# Fitting a nanobody to the acidic helices of a DUF4404 protein

A helical surface rich in glutamate poses a chemical problem: its carboxylates need water or polar partners, while the nonpolar side chains between them favor burial. The target here, a DUF4404 domain-containing protein from Methylococcaceae, presents such a surface to a nanobody binder. All structures and outcomes come from computational prediction, so real binding may differ.

Target sequence: MAEKEVSEALFKLRTEVEKLEQGHPELRNKLEGLLEKLENRFEAGADGQHLQLVDEVRETVERFEVEHPTATAVVAEFLQVLSSIGV

Starting nanobody: QVQLVESGGGSVQAGGSLRLSCAASGSTSNINAMAWFRQAPGKGREGVAVILDGEPLTDAVKGRFTISQDNAKNTLYLQMNSLKPEDTAMYYCAARDKGVSGFLVIRPRAYRYWGQGTQVTVSS

A model of the two together, with the target as the first chain:
């Protein structure tokens, strides 16, 4: 996946996380942690096919959607962006 | 050797606009990415907008900020509209060498050259 496409997706994820700042600070912090893990994964190299991390991130975000119904739209967009970069 | 100097910061009321400038000097021919980062108190530096290989990345800060470049003057700009109090931070200009690999262009550690920052304060 090209550097530009990955970087645009990760910027989009950070934008969605920032929408949560006022009403959901704990959710924001958790999603920022997941973003850091994703960024580290992409930097670890092109030979990284670490499907466990991908599944863990998706499952964690899906749990956040259930736990935070007032943030459903933001979390759903987060999931859509994750899918666009193969997460 | 690249030197970056930011300007244009200041205090504005919510809803206002500011335009930040970053003057680049020195040996800039190997620079393939430039970016604006910001750091609010108690937080790490976060990416605001990036130009990679002459192309701005989309989705910078909810569509309110626009990055642009004037190559003739070696100057990078950040147009900041509809400012909100949560945009209050120190804003940094950064530049990355061509050919560097291993770090994503959205992360501060990808950048070798940094300005000293310019403060943006948005009051309600």
């Amino acid at each position: 996946m090209a550097e530009k496409e990955v970087s645009e997706a990760l910027f989009k994820l950070r934008t969605e996380v920032e929408k949560l700042e006022q009403g959901h600070p704990e959710l924001r912090n958790k999603l920022e942690g997941l973003l850091e893990k994703l960024e580290n994964r992409f930097e670890a190299g092109a030979d990284g096919q670490h499907l466990q991390l991908v599944d863990e991130v998706r499952e964690t975000v899906e749990r956040f959607e259930v736990e935070h119904p007032t943030a459903t739209a933001v979390v759903a967009e987060f999931l859509q962006v994750l899918s666009s970069i193969g997460v | 050797q690249v030197q970056l100097v930011e300007s244009g910061g200041g205090s504005v009321q919510a809803g206002g606009s500011l335009r930040l400038s970053c003057a680049a000097s020195g040996s800039t021919s190997n620079i393939n990415a430039m970016a604006w980062f910001r750091q609010a108190p108690g937080k790490g530096r976060e990416g605001v907008a990036v130009i990679l290989d002459g192309e701005p990345l989309t989705d910078a800060v909810k569509g309110r900020f626009t990055i642009s470049q004037d190559n003739a003057k070696n100057t990078l700009y950040l147009q900041m509209n509809s400012l909100k109090p949560e945009d209050t931070a120190m804003y940094y200009c950064a530049a990355r060498d061509k050919g560097v690999s291993g770090f994503l262009v959205i992360r501060p550690r990808a950048y070798r050259y940094w300005g000293q920052g310019t403060q943006v304060t948005v009051s309600s």

Numbering runs sequentially along each chain, without an antibody numbering scheme. Mutations are always in the binder, and each trial is compared with the current lead, initially the starting nanobody.

## Trial 1

G102R, F103H and V105N alter CDR3. F103 packs against target E43, which G102 only grazes, and V105 brushes target E3 and S7. The result is a predicted loss, with no reliable pose, and the set is dropped. Making this stretch more polar may cost packing.

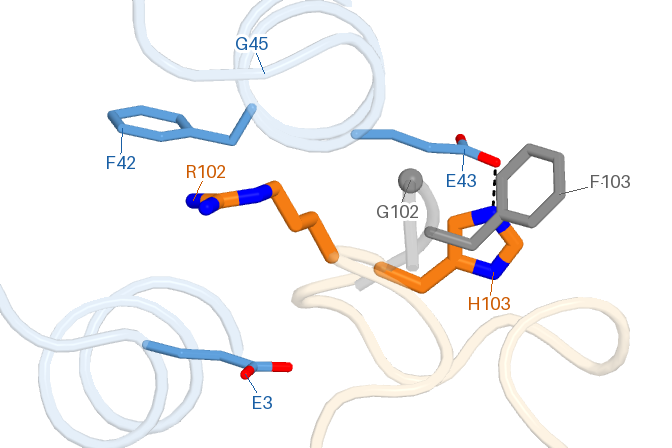
F103H and G102R near target E3, F42, E43 and G45, with old side chains gray, new ones orange and target residues blue. Each close-up shows one of several predicted models, with close polar atoms joined by dashes; only those that persist from model to model count as bonds in the text.

## Trial 2

L52M and L57I change CDR2, where L52 rests on target E3 and K4, and L57 on target K4, S7, E8 and F11. In CDR3, R107Y replaces an arginine that pairs with target E39 and E43 and hydrogen-bonds to N40. The combination is computed to be unfavorable and is discarded. Its placement is uncertain, though lost salt bridges may contribute.

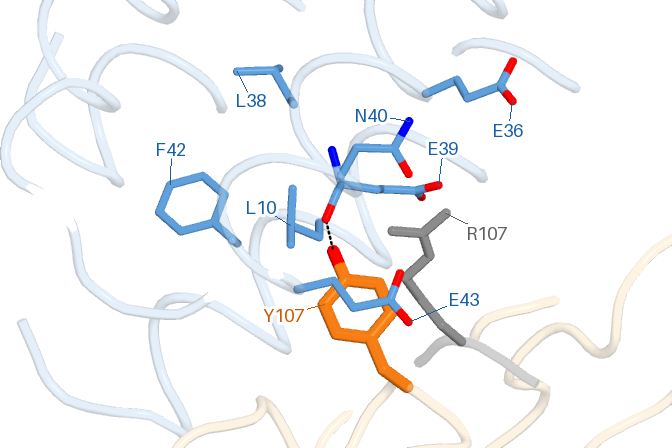
R107Y near target E36, E39, N40 and E43.

## Trial 3

E55P and D59N affect CDR2 residues at the margin, near target K4 and target F11 and T15 respectively. I106N replaces a CDR3 side chain lying against target S7, L10, F11 and E39. This is predicted to be damaging, so the current lead stays. No dependable pose emerges, but asparagine seems poorly suited to that partly nonpolar patch.

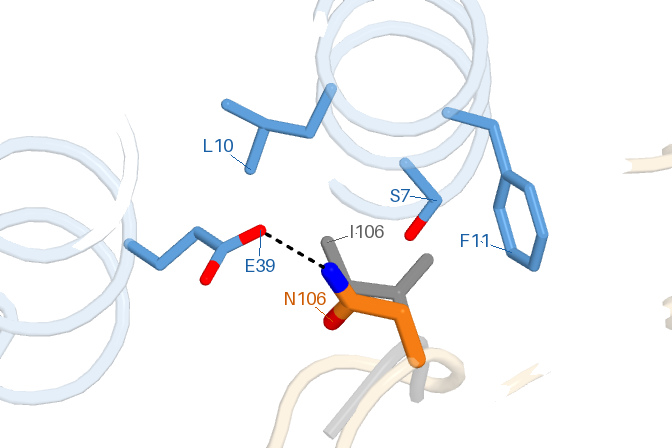
I106N beside target S7, L10, F11 and E39.

## Trial 4

P56R replaces a CDR2 proline that skims target K4 and E8, while R96Y removes a CDR3 salt bridge to target E3. A predicted loss rules out the pair. The binding mode is unresolved, and either the missing bridge or a loosened CDR2 could be responsible.

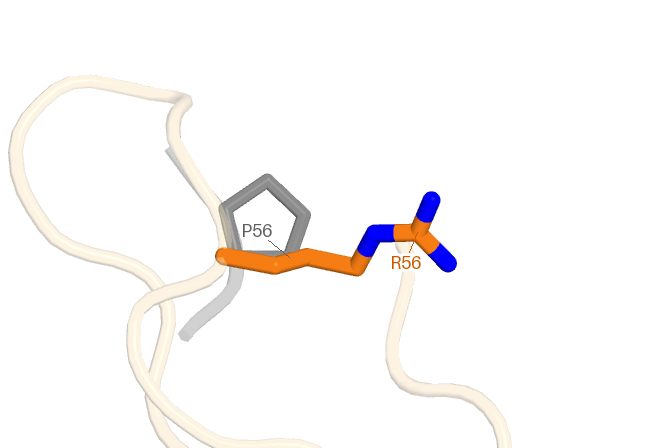
P56R overlaid on the current lead's pose, with no target residue close enough to draw.

## Trial 5

L57G removes the leucine covering target K4, S7, E8 and F11. T58N changes its neighbor, whose backbone hydrogen-bonds to target E8, and G102D adds an acid near target E43. The variant is computed to be unfavorable and is set aside. It has no convincing pose; charge repulsion at binder position 102 is one possible cause.

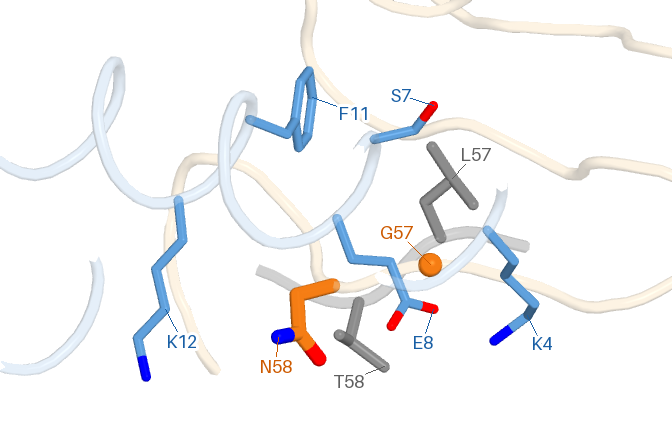
L57G and T58N near target K4, S7, E8 and F11.

## Trial 6

L57Q and R96H alter the contacts around target F11 and E3, respectively. L104N replaces a CDR3 leucine that packs against target E39, F42 and E43 and bonds to E43 through its backbone. These mutations are predicted to be damaging and are not kept. The model cannot place the binder reliably, perhaps because both nonpolar cover and a salt bridge are sacrificed.

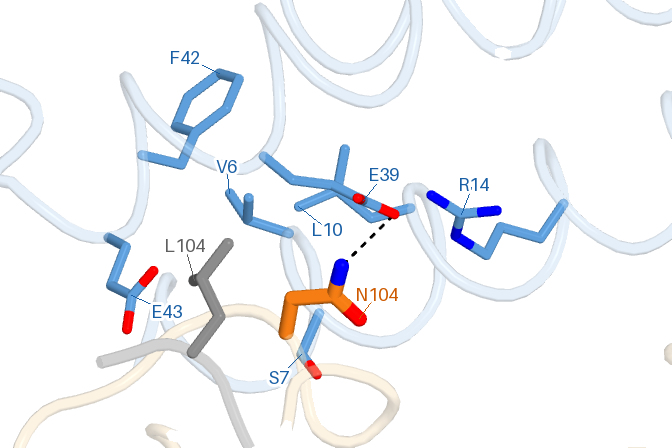
L104N near target L10, E39, F42 and E43.

## Trial 7

L52I reshapes the side chain on target E3 and K4, L57G strips the one spanning target K4 to F11, and L104V shortens the one on target E39, F42 and E43. The outcome is a predicted gain, and this becomes the current lead.

The pose shifts. I52 retains target K4, G57 just reaches target E8, and the V104 backbone hydrogen-bonds to target E3 and S7. Binder F103 moves from target E43 to E3, V6, F42 and A46, while binder E55 settles against target K4. Smaller side chains may permit this new seating. L57G also appears in trial 5, so its effect seems to depend on its companions.

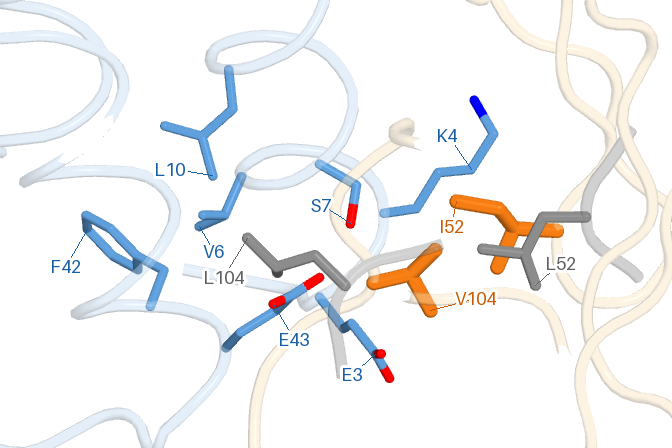
L104V and L52I with target E3, K4, S7, F42 and E43.

## Trial 8

G57N restores a side chain near target E8, and V105R replaces a valine now packed against target E39 and E43. A large predicted loss follows, leaving the current lead unchanged. No trustworthy pose is found. Arginine complements the acids in charge but may be too bulky here.

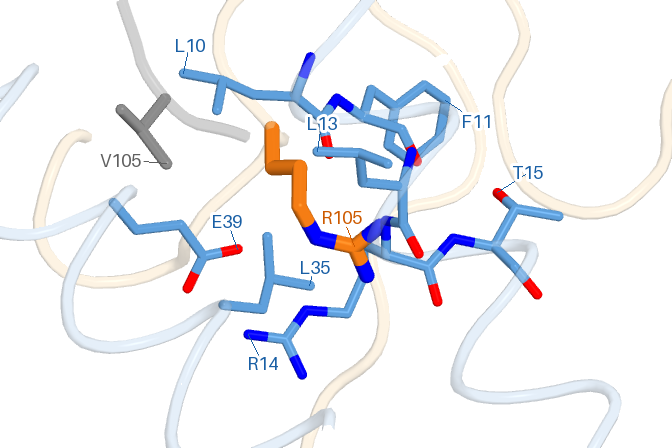
V105R overlaid on the current lead's pose, near target L10, F11, R14 and E39.

## Trial 9

T58D replaces a threonine hydrogen-bonded to target E8, and V105H puts a ring where valine meets target E39 and E43. The pair is computed to be strongly unfavorable and is dropped. With the pose undefined, repulsion from target E8 and crowding at binder position 105 are both plausible.

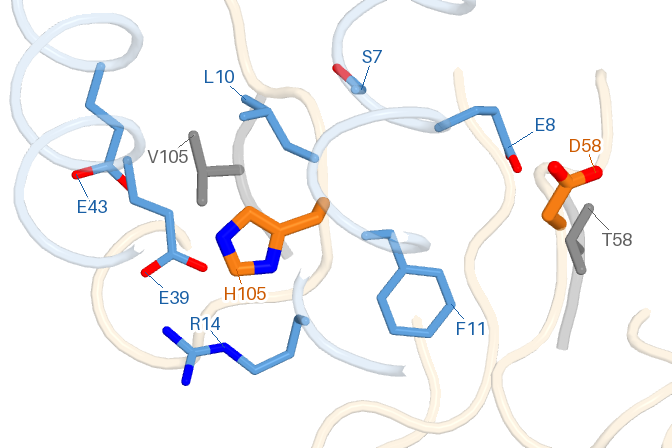
V105H and T58D overlaid on the current lead's pose, near target E8, F11, E39 and E43.

## Trial 10

V50D changes a CDR2 valine in faint contact with target E8. F103R replaces the ring lying against target E3, V6, F42 and A46. This is predicted to be severely damaging and goes no further. No clear pose results; both new charges may land too close to nonpolar surface.

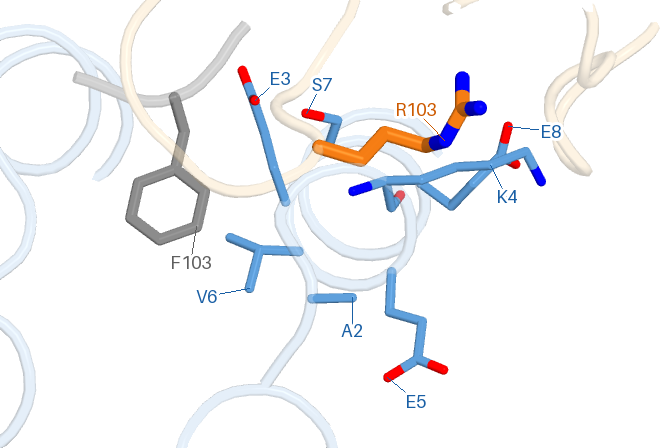
F103R overlaid on the current lead's pose, near target E3, K4, V6 and S7.

## Trial 11

V50L lengthens the valine near target E8, and E55D shortens the acid resting on target K4. The pair is computed to be favorable and joins the current lead.

L50 reaches target F11, and D55 forms a salt bridge with target K4. Binder R96 now pairs with target E43, and binder S101 hydrogen-bonds to the backbone of target F42, although some backbone bonds elsewhere disappear. Better reach and charge geometry probably help, but their shares cannot be separated.

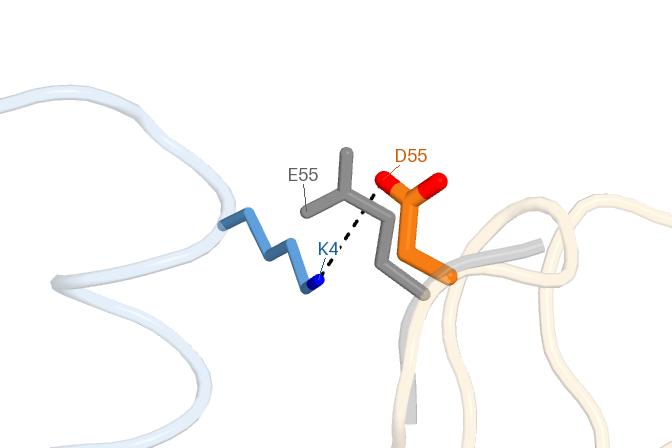
E55D beside target K4.

## Trial 12

R96K changes the partner of target E43, and V104S replaces the valine whose backbone bonds to target S7. The predicted loss is large, and neither is retained. The complex is poorly defined. Lysine keeps the charge but may lack arginine's reach, while serine may support the loop less well.

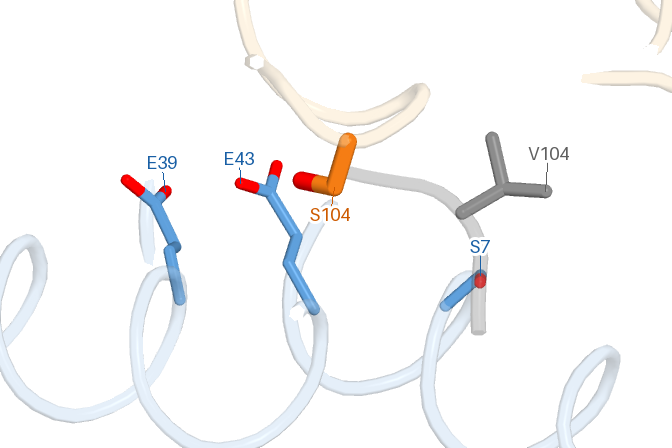
V104S near target S7, E39 and E43.

## Trial 13

F103Y adds a hydroxyl to the ring on target E3, V6, F42 and A46. V105T adds one beside target E39 and E43. R107H replaces an arginine that bridges to target E39 and bonds to N40 but also lies against target R14. The set is predicted to be advantageous and becomes the current lead.

Y103 preserves the ring's contacts, and T105 keeps its packing while hydrogen-bonding to target E43. H107 packs against target E36 and E39 and hydrogen-bonds to E36. Binder V100 also meets target A44. Threonine probably supplies a donor without extra bulk, and histidine may relieve repulsion from target R14, though no mutation is tested alone.

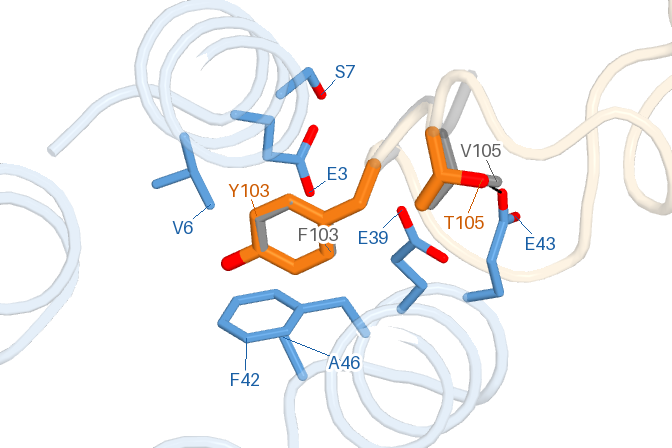
F103Y and V105T with target E3, V6, E39, F42, E43 and A46.

## Trial 14

T58F removes a hydroxyl at the contact with target E8, R96M removes the salt bridge to target E43, and V100N changes the CDR3 residue on target A44. The variant is computed to be markedly unfavorable and is discarded. It yields no reliable pose, possibly because both glutamates lose polar partners.

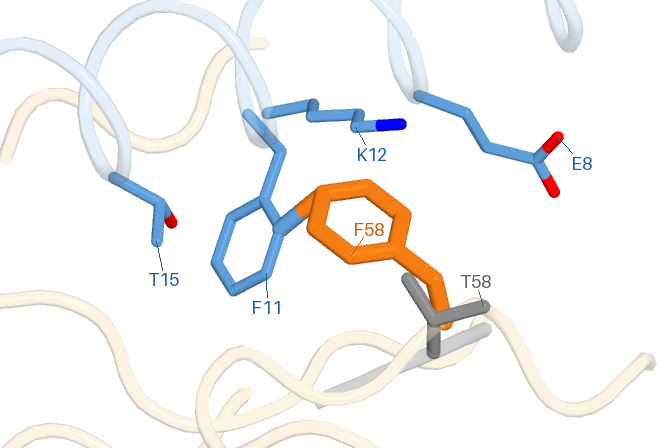
T58F near target E8, F11, K12 and T15.

## Trial 15

D59E lengthens an acid grazing target F11, V104I enlarges the residue bonded to target S7, and T105D replaces a hydrogen-bond donor to target E43. This gives a large predicted loss, so the current lead stands. The placement is unresolved, but an aspartate between target E39 and E43 would likely be repelled.

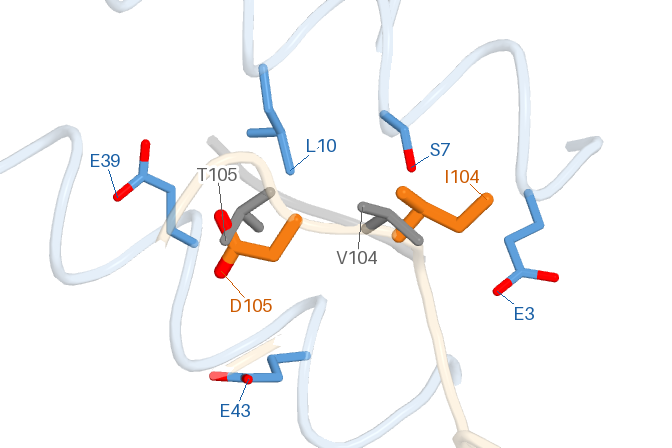
T105D and V104I near target S7, L10, E39 and E43.

## Trial 16

L50Q makes the contact with target F11 polar, and G102V adds a side chain where glycine skirts target E3 and S7. The pair is predicted to be highly damaging and is not adopted. No credible pose remains. Weaker nonpolar packing or a strained CDR3 could explain this.

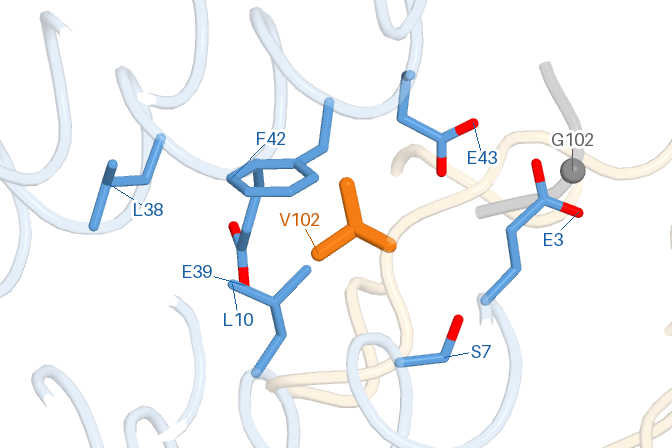
G102V overlaid on the current lead's pose, near target E3, S7, F42 and E43.

## What this target wants from a binder

The best design comes from trial 13 and carries V50L, L52I, E55D, L57G, F103Y, L104V, V105T and R107H. It is predicted to be far better than the start, with moderate confidence in the interface.

Final nanobody: QVQLVESGGGSVQAGGSLRLSCAASGSTSNINAMAWFRQAPGKGREGVALIIDGDPGTDAVKGRFTISQDNAKNTLYLQMNSLKPEDTAMYYCAARDKGVSGYVTIHPRAYRYWGQGTQVTVSS

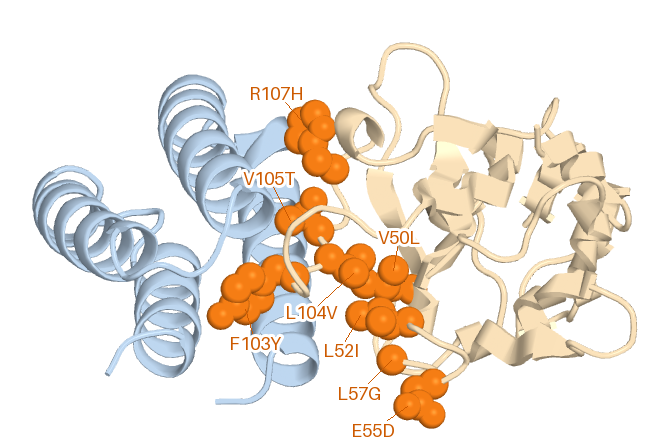
The final complex, with the target pale blue, the binder pale orange and side chains that differ from the start as orange spheres.

The predictions favor nonpolar cover for target F11, supplied by binder L50, I106 and framework A60, and an aromatic ring at binder position 103 against target V6, F42 and A46. Around these patches they favor well-placed polar partners: binder D55 for target K4, T58 for target E8, R96 and T105 for target E43, H107 for target E36, R109 for target N40, and framework K43 for target E21. Compact binder residues at 57, 102 and 104 suit the modelled pose, in which the V104 backbone bonds to target S7.

The predictions disfavor acids beside the target's glutamates, polar replacements at binder positions 50 and 106, bulk at 105, and replacing R96 or T58. Positive charge alone is not enough, since added arginines appear only in variants with predicted losses. Because every trial combines mutations, each single-position preference remains an inference.